A binder for this site on the IraD/Gp25-like domain-containing protein from Cardinium has to cover a chemically uneven surface. A mostly helical stretch presents aromatic rings, then aliphatic side chains, then positive charges, with an isoleucine and an aspartate on a strand nearby. The problem is to bury the greasy parts while leaving the charges access to water or a partner.

The target sequence: MEENYALNVGWKFPPFFNYHSNAVEMVRGLRAIKESLMILMRTRVGERIMEDDYGCDLTPLAFQPLDLNLETFMVNNIKQAIADHEPRVEVYQVQLTTPTDGEGVIAMHIRYKVRKWGIEDMLQYVYQP

The starting design, an 86-residue minibinder: SVYGRAVAKLVVALVNLSDNGELNEETIPALQKELREWLAEEFLEEKRQAGRLDSEEGRAAVEAYLQLQLRIFDEIFAAVVRELNQ

Structure prediction before any mutation:
Amino acid sequence: MEENYALNVGWKFPPFFNYHSNAVEMVRGLRAIKESLMILMRTRVGERIMEDDYGCDLTPLAFQPLDLNLETFMVNNIKQAIADHEPRVEVYQVQLTTPTDGEGVIAMHIRYKVRKWGIEDMLQYVYQP
Amino acid sequence: SVYGRAVAKLVVALVNLSDNGELNEETIPALQKELREWLAEEFLEEKRQAGRLDSEEGRAAVEAYLQLQLRIFDEIFAAVVRELNQ
Repeated sequence: MEENYALNVGWKFPPFFNYHSNAVEMVRGLRAIKESLMILMRTRVGERIMEDDYGCDLTPLAFQPLDLNLETFMVNNIKQAIADHEPRVEVYQVQLTTPTDGEGVIAMHIRYKVRKWGIEDMLQYVYQP
Repeated sequence: SVYGRAVAKLVVALVNLSDNGELNEETIPALQKELREWLAEEFLEEKRQAGRLDSEEGRAAVEAYLQLQLRIFDEIFAAVVRELNQ
């Protein structure tokens, strides 16, 4: 039996070349999505001339201590901004923390599922009022 | 499928190493070895449960197919590493 015969038999199902192109596409998609989320988080609402509803309003974090009520409000804002402007993901958890050695900063851990592939990923965004 | 899960696992693991600044000449071969072993074990267990390992002919066919899958896996792994290093 020739080496190529075994390759041909094994490749009829599933098509192996689709996994190669899919793997590279996944990498590029995960990177593009994370960059898109980073841009969304750093953009103030109204900052873009042509997209005045684009962005995430984080300014309430600058004016009061992070308590349960503020955290709940901000988590919902972040989830809504992502739902509105990055439809390729489904956010399932947003956590806000105040790192001990990061005086005056708020670390945001946004966990999401990439809909196309069901892959889970996470963005850490640091807000400094 | 086992192979589809292996590709997803490969992508997630390599992207995580890259994001953490840990994609290097030590972690790349270690991860590749770990994932190859995982793929081989899951593939063989699937074939064992399907009765494909009950005869010498079945075992030989499964082994030949596994070696093909591992070679293609290595090519995919290298392609993802190259993509992340750009």

The binder meets the target with helices 1 and 3. Each variant is built on the running best and compared with it, and residues belong to the binder unless marked as the target's. Every structure and outcome here reflects how a structure prediction model sees the interface, and none is a laboratory measurement.

## Positions 76 and 83

What do I76L and E83D do together on helix 3? Predicted binding is reduced, so the start remains the running best. I76 rests against target Y19 and H20, while E83 lies along target V24, V27 and R28, forming a salt bridge with that arginine and a backbone hydrogen bond to target R31. The variant cannot be placed reliably. Altered branching at 76 or shorter reach at 83 could be responsible.

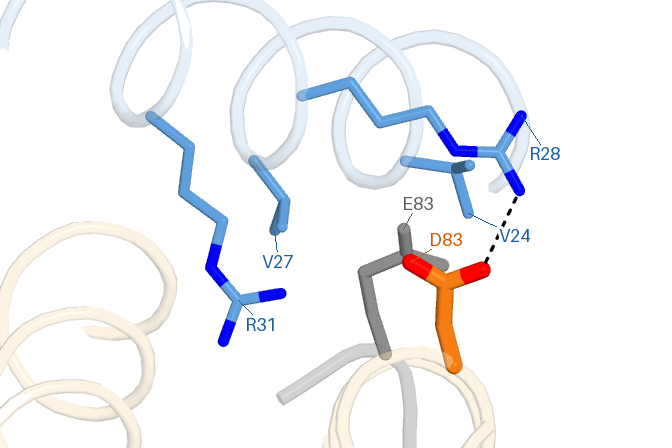
E83D beside target V24, V27, R28 and R31, with the old side chain gray, the new one orange and target residues blue. Only one of the repeated predictions is pictured each time, with dashes for its possible hydrogen bonds; only those that persist from model to model count as bonds in the text.

## The hydroxyl at position 3

Does Y3F, which removes a hydroxyl on helix 1, make a difference? Predicted binding is essentially unchanged, and the mutation is dropped. Phenylalanine keeps tyrosine's contact with target Y19 and adds target F16, while binder R71 gains a salt bridge to target E2. Extra contacts need not mean a better design.

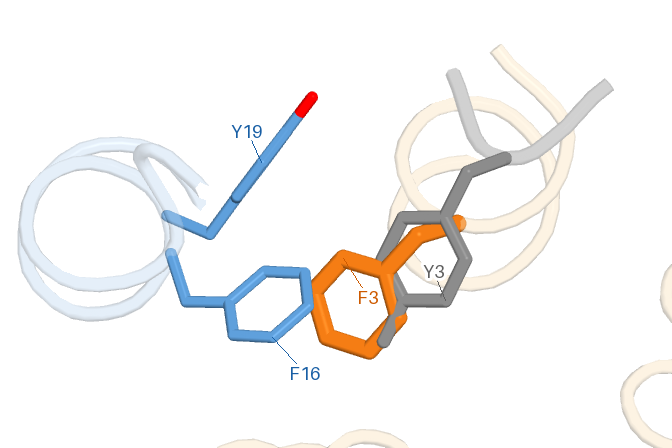
Y3F beside target F16 and Y19.

## Methionine and arginine on helix 1

How does Y3M fare alongside N16R? The variant ranks higher and becomes the running best. Methionine lies against target Y19 as tyrosine did, and R16 grazes target E120, where asparagine had no lasting partner. A flexible chain may settle better against the ring, or arginine may add some electrostatic attraction, but the effects cannot be separated.

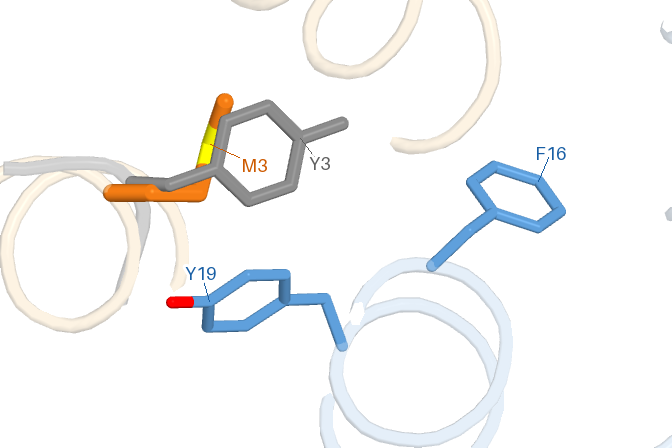
Y3M with target F16 and Y19.

## Positions 15 and 65

What comes of combining V15L with Y65R? The ranking holds about level, and neither is kept. On helix 1, valine touches target V27, and the longer leucine also reaches target L30 and R31, suggesting there is room here. Position 65, on helix 3, has no stable target contact with either side chain.

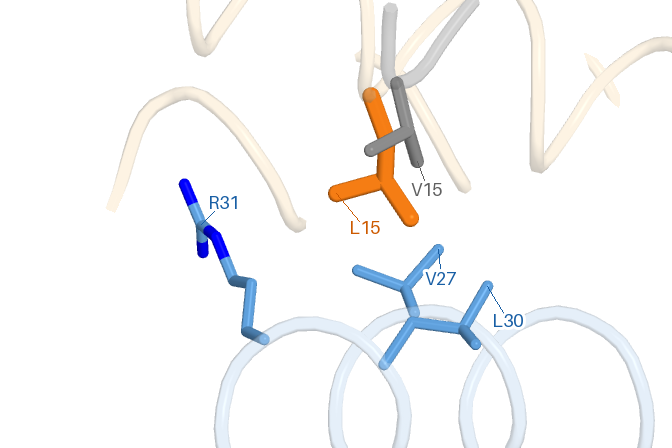
V15L near target V27, L30 and R31.

## From isoleucine to positive charge

What happens with I28R on helix 2 and I72K on helix 3? By the model, this variant is far less likely to bind, and it is set aside. I28 has no regular target partner, whereas I72 sits against target F16. Lysine plausibly suits that nonpolar contact poorly, since burying its charge means shedding water. With no dependable placement for the variant, however, an effect of R28 on the binder's fold remains possible.

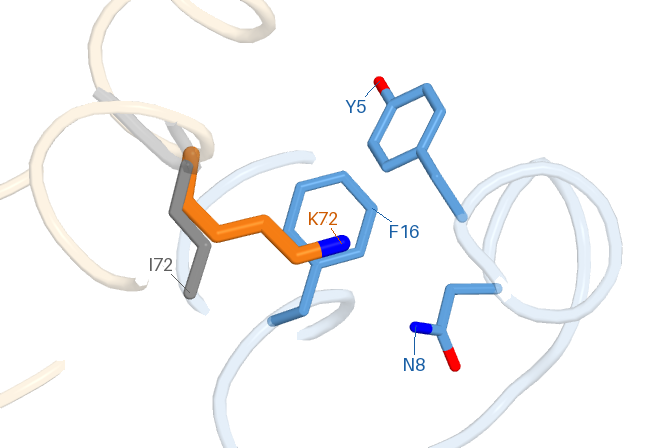
I72K overlaid on the earlier design's pose, with target Y5, N8 and F16.

## A ring at position 11

How does the interface respond to V11F alone? Predicted binding is sharply reduced, so valine stays. From helix 1, V11 nestles among target A23, M26 and V27, in the middle of the nonpolar patch. The model finds no convincing arrangement with phenylalanine. The likely reason is size: a rigid ring in a space suited to valine would hold the helices apart.

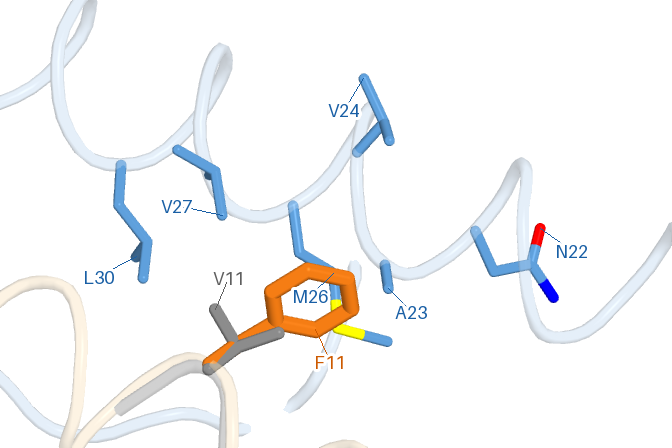
V11F overlaid on the earlier design's pose, among target A23, M26, V27 and their neighbours.

## Positions 3 and 7

Do the conservative mutations M3I and V7L matter? The pair is expected to make a weaker binder and is not retained. Position 3 still meets target Y19. One helical turn along, V7 touches target Y19 and A23, but leucine keeps only the tyrosine. A poorer fit at 7 is a reasonable inference, although branching at 3 may also contribute.

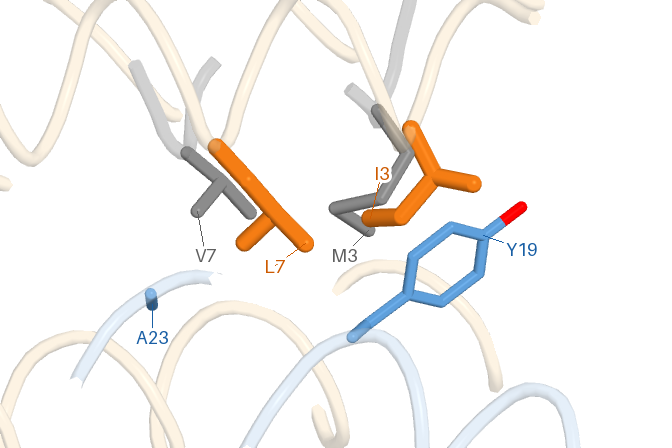
V7L and M3I beside target Y19 and A23.

## A tyrosine on each binding helix

What follows from V12Y on helix 1 plus L84Y on helix 3? This variant ranks lower and is discarded. Y12 loses valine's contact with target I119, and Y84 stays on target V27 without leucine's backbone hydrogen bond to target R31.

The binder also shifts. D19 meets target M122 and E83 forms a salt bridge with target R31, but V11 leaves target A23 and V27, and V80 leaves target V27. The larger rings seem to trade central packing for peripheral contacts.

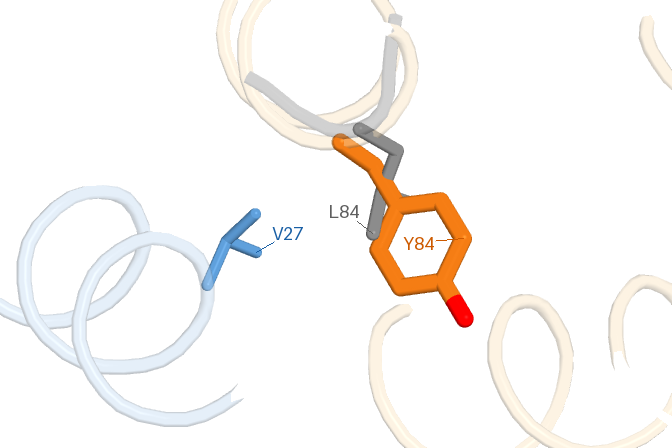
L84Y beside target V27, with the old binder overlaid on the new pose.

## Valines on helix 3

Where do Q69V and I76V leave the design? Predicted binding is improved, and both join Y3M and N16R in the running best. Position 69 has no persistent target contact before or after. At 76, the smaller valine retains target Y19 and gives up target H20. Trimming might ease crowding, or V69 might act within the binder; the contacts alone do not explain the gain.

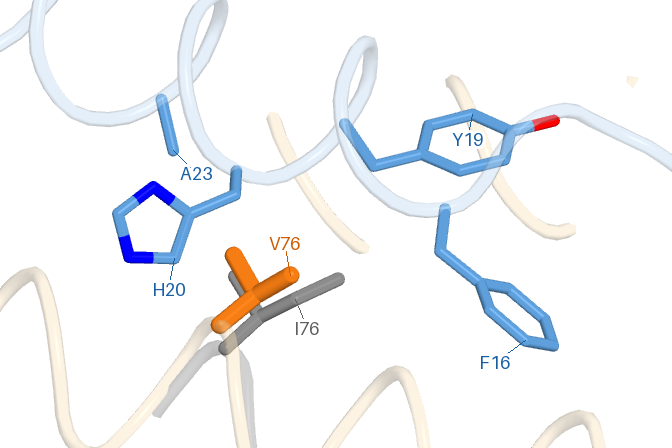
I76V among target F16, Y19, H20 and A23.

## A longer chain at position 8

What does A8Q do by itself? The model finds it more likely to bind, so it is carried forward. Alanine on helix 1 only brushes target M26, whereas glutamine reaches target I119 on the strand. Binder L84 also gains contact with target R31. Glutamine's methylene groups may cover the isoleucine while its polar tip remains hydrated.

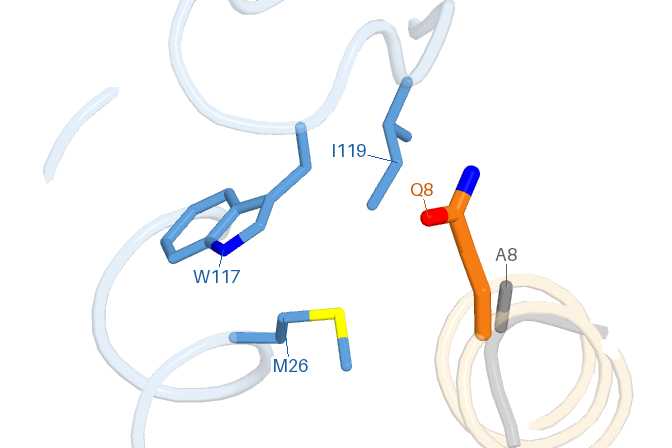
A8Q with target M26, W117 and I119.

## Positions 3 and 80

How do M3V and V80L compare with the running best? They rank far lower, and neither is adopted. Position 3 still touches target Y19. On helix 3, L80 adds target V24 to valine's contacts with target A23 and V27, while L84 loses target R31. Leucine may be too bulky for this close approach, though the shorter, branched residue at 3 could share the blame.

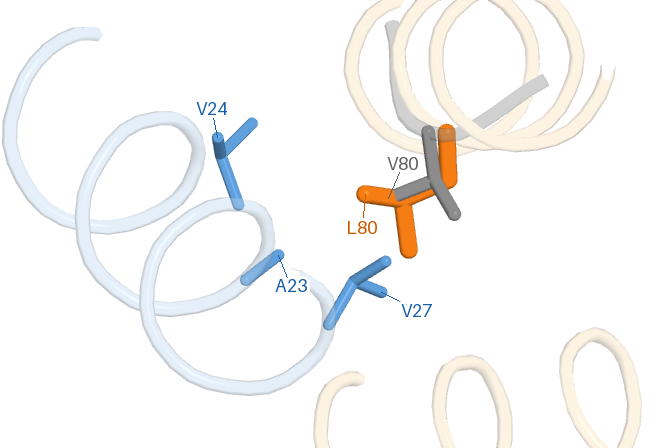
V80L against target A23, V24 and V27.

## An isomer at position 68

Does moving a methyl branch with L68I change anything? The variant is about as likely to bind, by the model, and leucine stays. L68 on helix 3 has no sustained target contact, and isoleucine merely skims target L7, probably burying too little surface to matter.

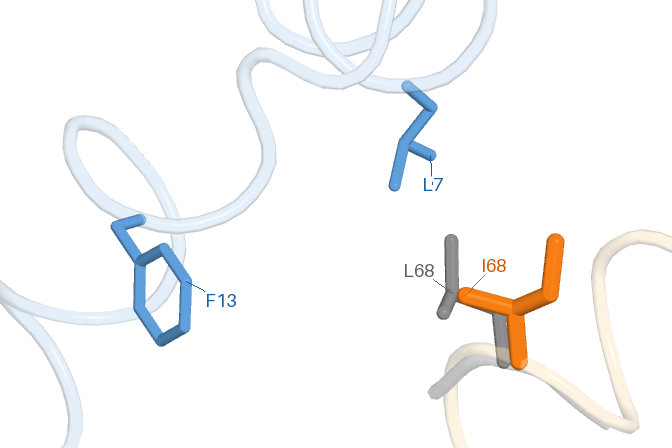
L68I near target L7 and F13.

## Charge reversal at position 75

What is the effect of E75K on helix 3? Predicted binding stays much the same, so glutamate remains. Both side chains lean on target F16, suggesting that their hydrocarbon stems matter more than the sign of the charge. E83 loses target V24 and L84 loses target R31, without evident cost.

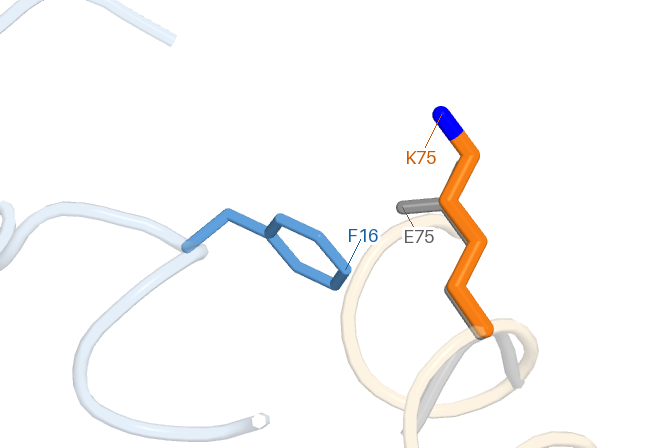
E75K beside target F16.

## Position 84 on its own

How does L84Y behave without a mutation at 12? It is expected to be a much weaker binder, and leucine is retained. L84 rests on target V27 and R31. Tyrosine keeps the former and makes a backbone hydrogen bond to the latter, and E83 gains a salt bridge to target R31.

On helix 1, however, Q8 loses target I119 and V11 loses target A23 and V27. Both variants containing Y84 disrupt V11 this way, suggesting that the ring pries the central patch open and new polar contacts cannot compensate.

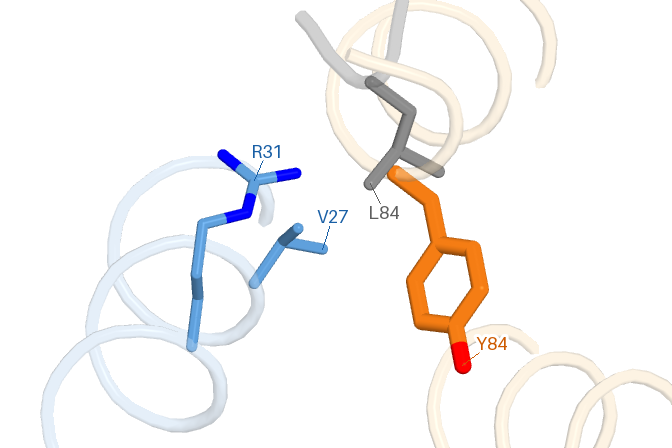
L84Y with target V27 and R31.

## Positions 1 and 83

What if S1F accompanies E83M? The two designs rank about equally, leaving the running best in place. Either residue at 1 only grazes target Y19. Methionine preserves glutamate's contacts with target V24, V27 and R28 but lacks its salt bridge, and L84 slips off target V27. Reach may matter more than charge at 83, which would also fit the earlier aspartate result, though neither mutation appears alone.

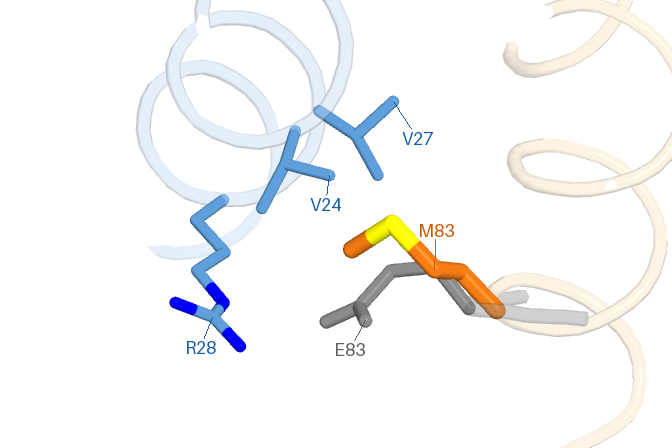
E83M alongside target V24, V27 and R28.

## Positions 8 and 60

How does Q8T perform when paired with A60E? Predicted binding is effectively unchanged, and the pair is not carried forward. Threonine touches target I119 as glutamine does, so reaching that residue may matter more than having an amide. Position 60 on helix 3 makes no lasting target contact in either form.

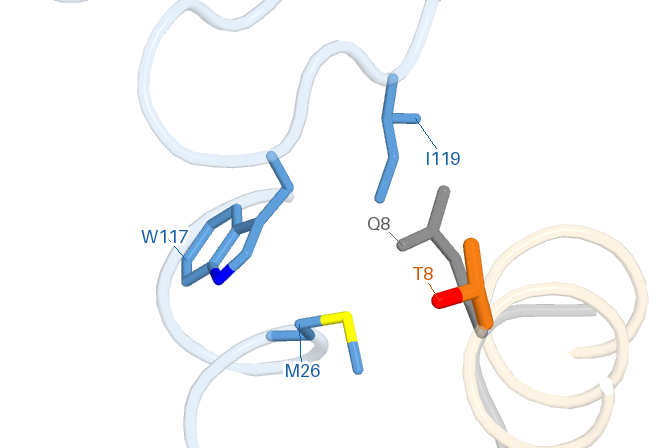
Q8T near target M26, W117 and I119.

## Positions 1 and 61

Do S1P and A61L alter the picture? The variant ranks roughly level, and neither is kept. Proline loses serine's faint contact with target Y19, while position 61 on helix 3 has no consistent target partner either way. Both appear peripheral to the interface.

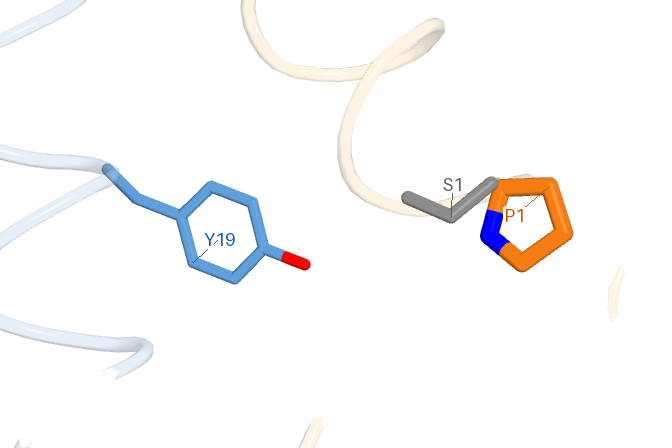
S1P near target Y19.

## What this target wants

The best design overall carries Y3M, A8Q, N16R, Q69V and I76V. It ranks far higher than the start, and its interface is predicted with confidence.

Its sequence: SVMGRAVQKLVVALVRLSDNGELNEETIPALQKELREWLAEEFLEEKRQAGRLDSEEGRAAVEAYLQLVLRIFDEVFAAVVRELNQ

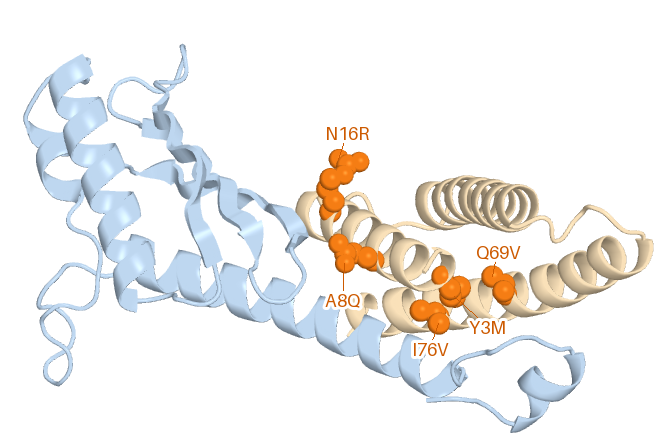
The final complex, with the target pale blue, the binder pale orange and side chains that differ from the start as orange spheres.

The predictions favor compact nonpolar side chains at the centre, where V7, V11 and V80 cover the surface around target A23 and V27, flanked by V15 and L84. Around target F16, Y19 and H20, they favor the hydrophobic set of M3, I72, V76 and A79, with either charge tolerated at 75. M3 and V76 each arrive with another mutation, so their individual worth is uncertain.

Toward the strand, the model prefers a residue at 8 that reaches target I119 alongside V12, and glutamine or threonine serves. At the charged edge, D19 pairs with target K34 and E83 with target R28, although a long uncharged chain at 83 also appears acceptable.

The clearest things to avoid are aromatic rings at 11 and 84. Paired mutations also cast doubt on leucine at 7, 76 or 80, tyrosine at 12, lysine at 72 and aspartate at 83. Above all, the predictions favor preserving the close fit of the central valines over adding contacts around the rim.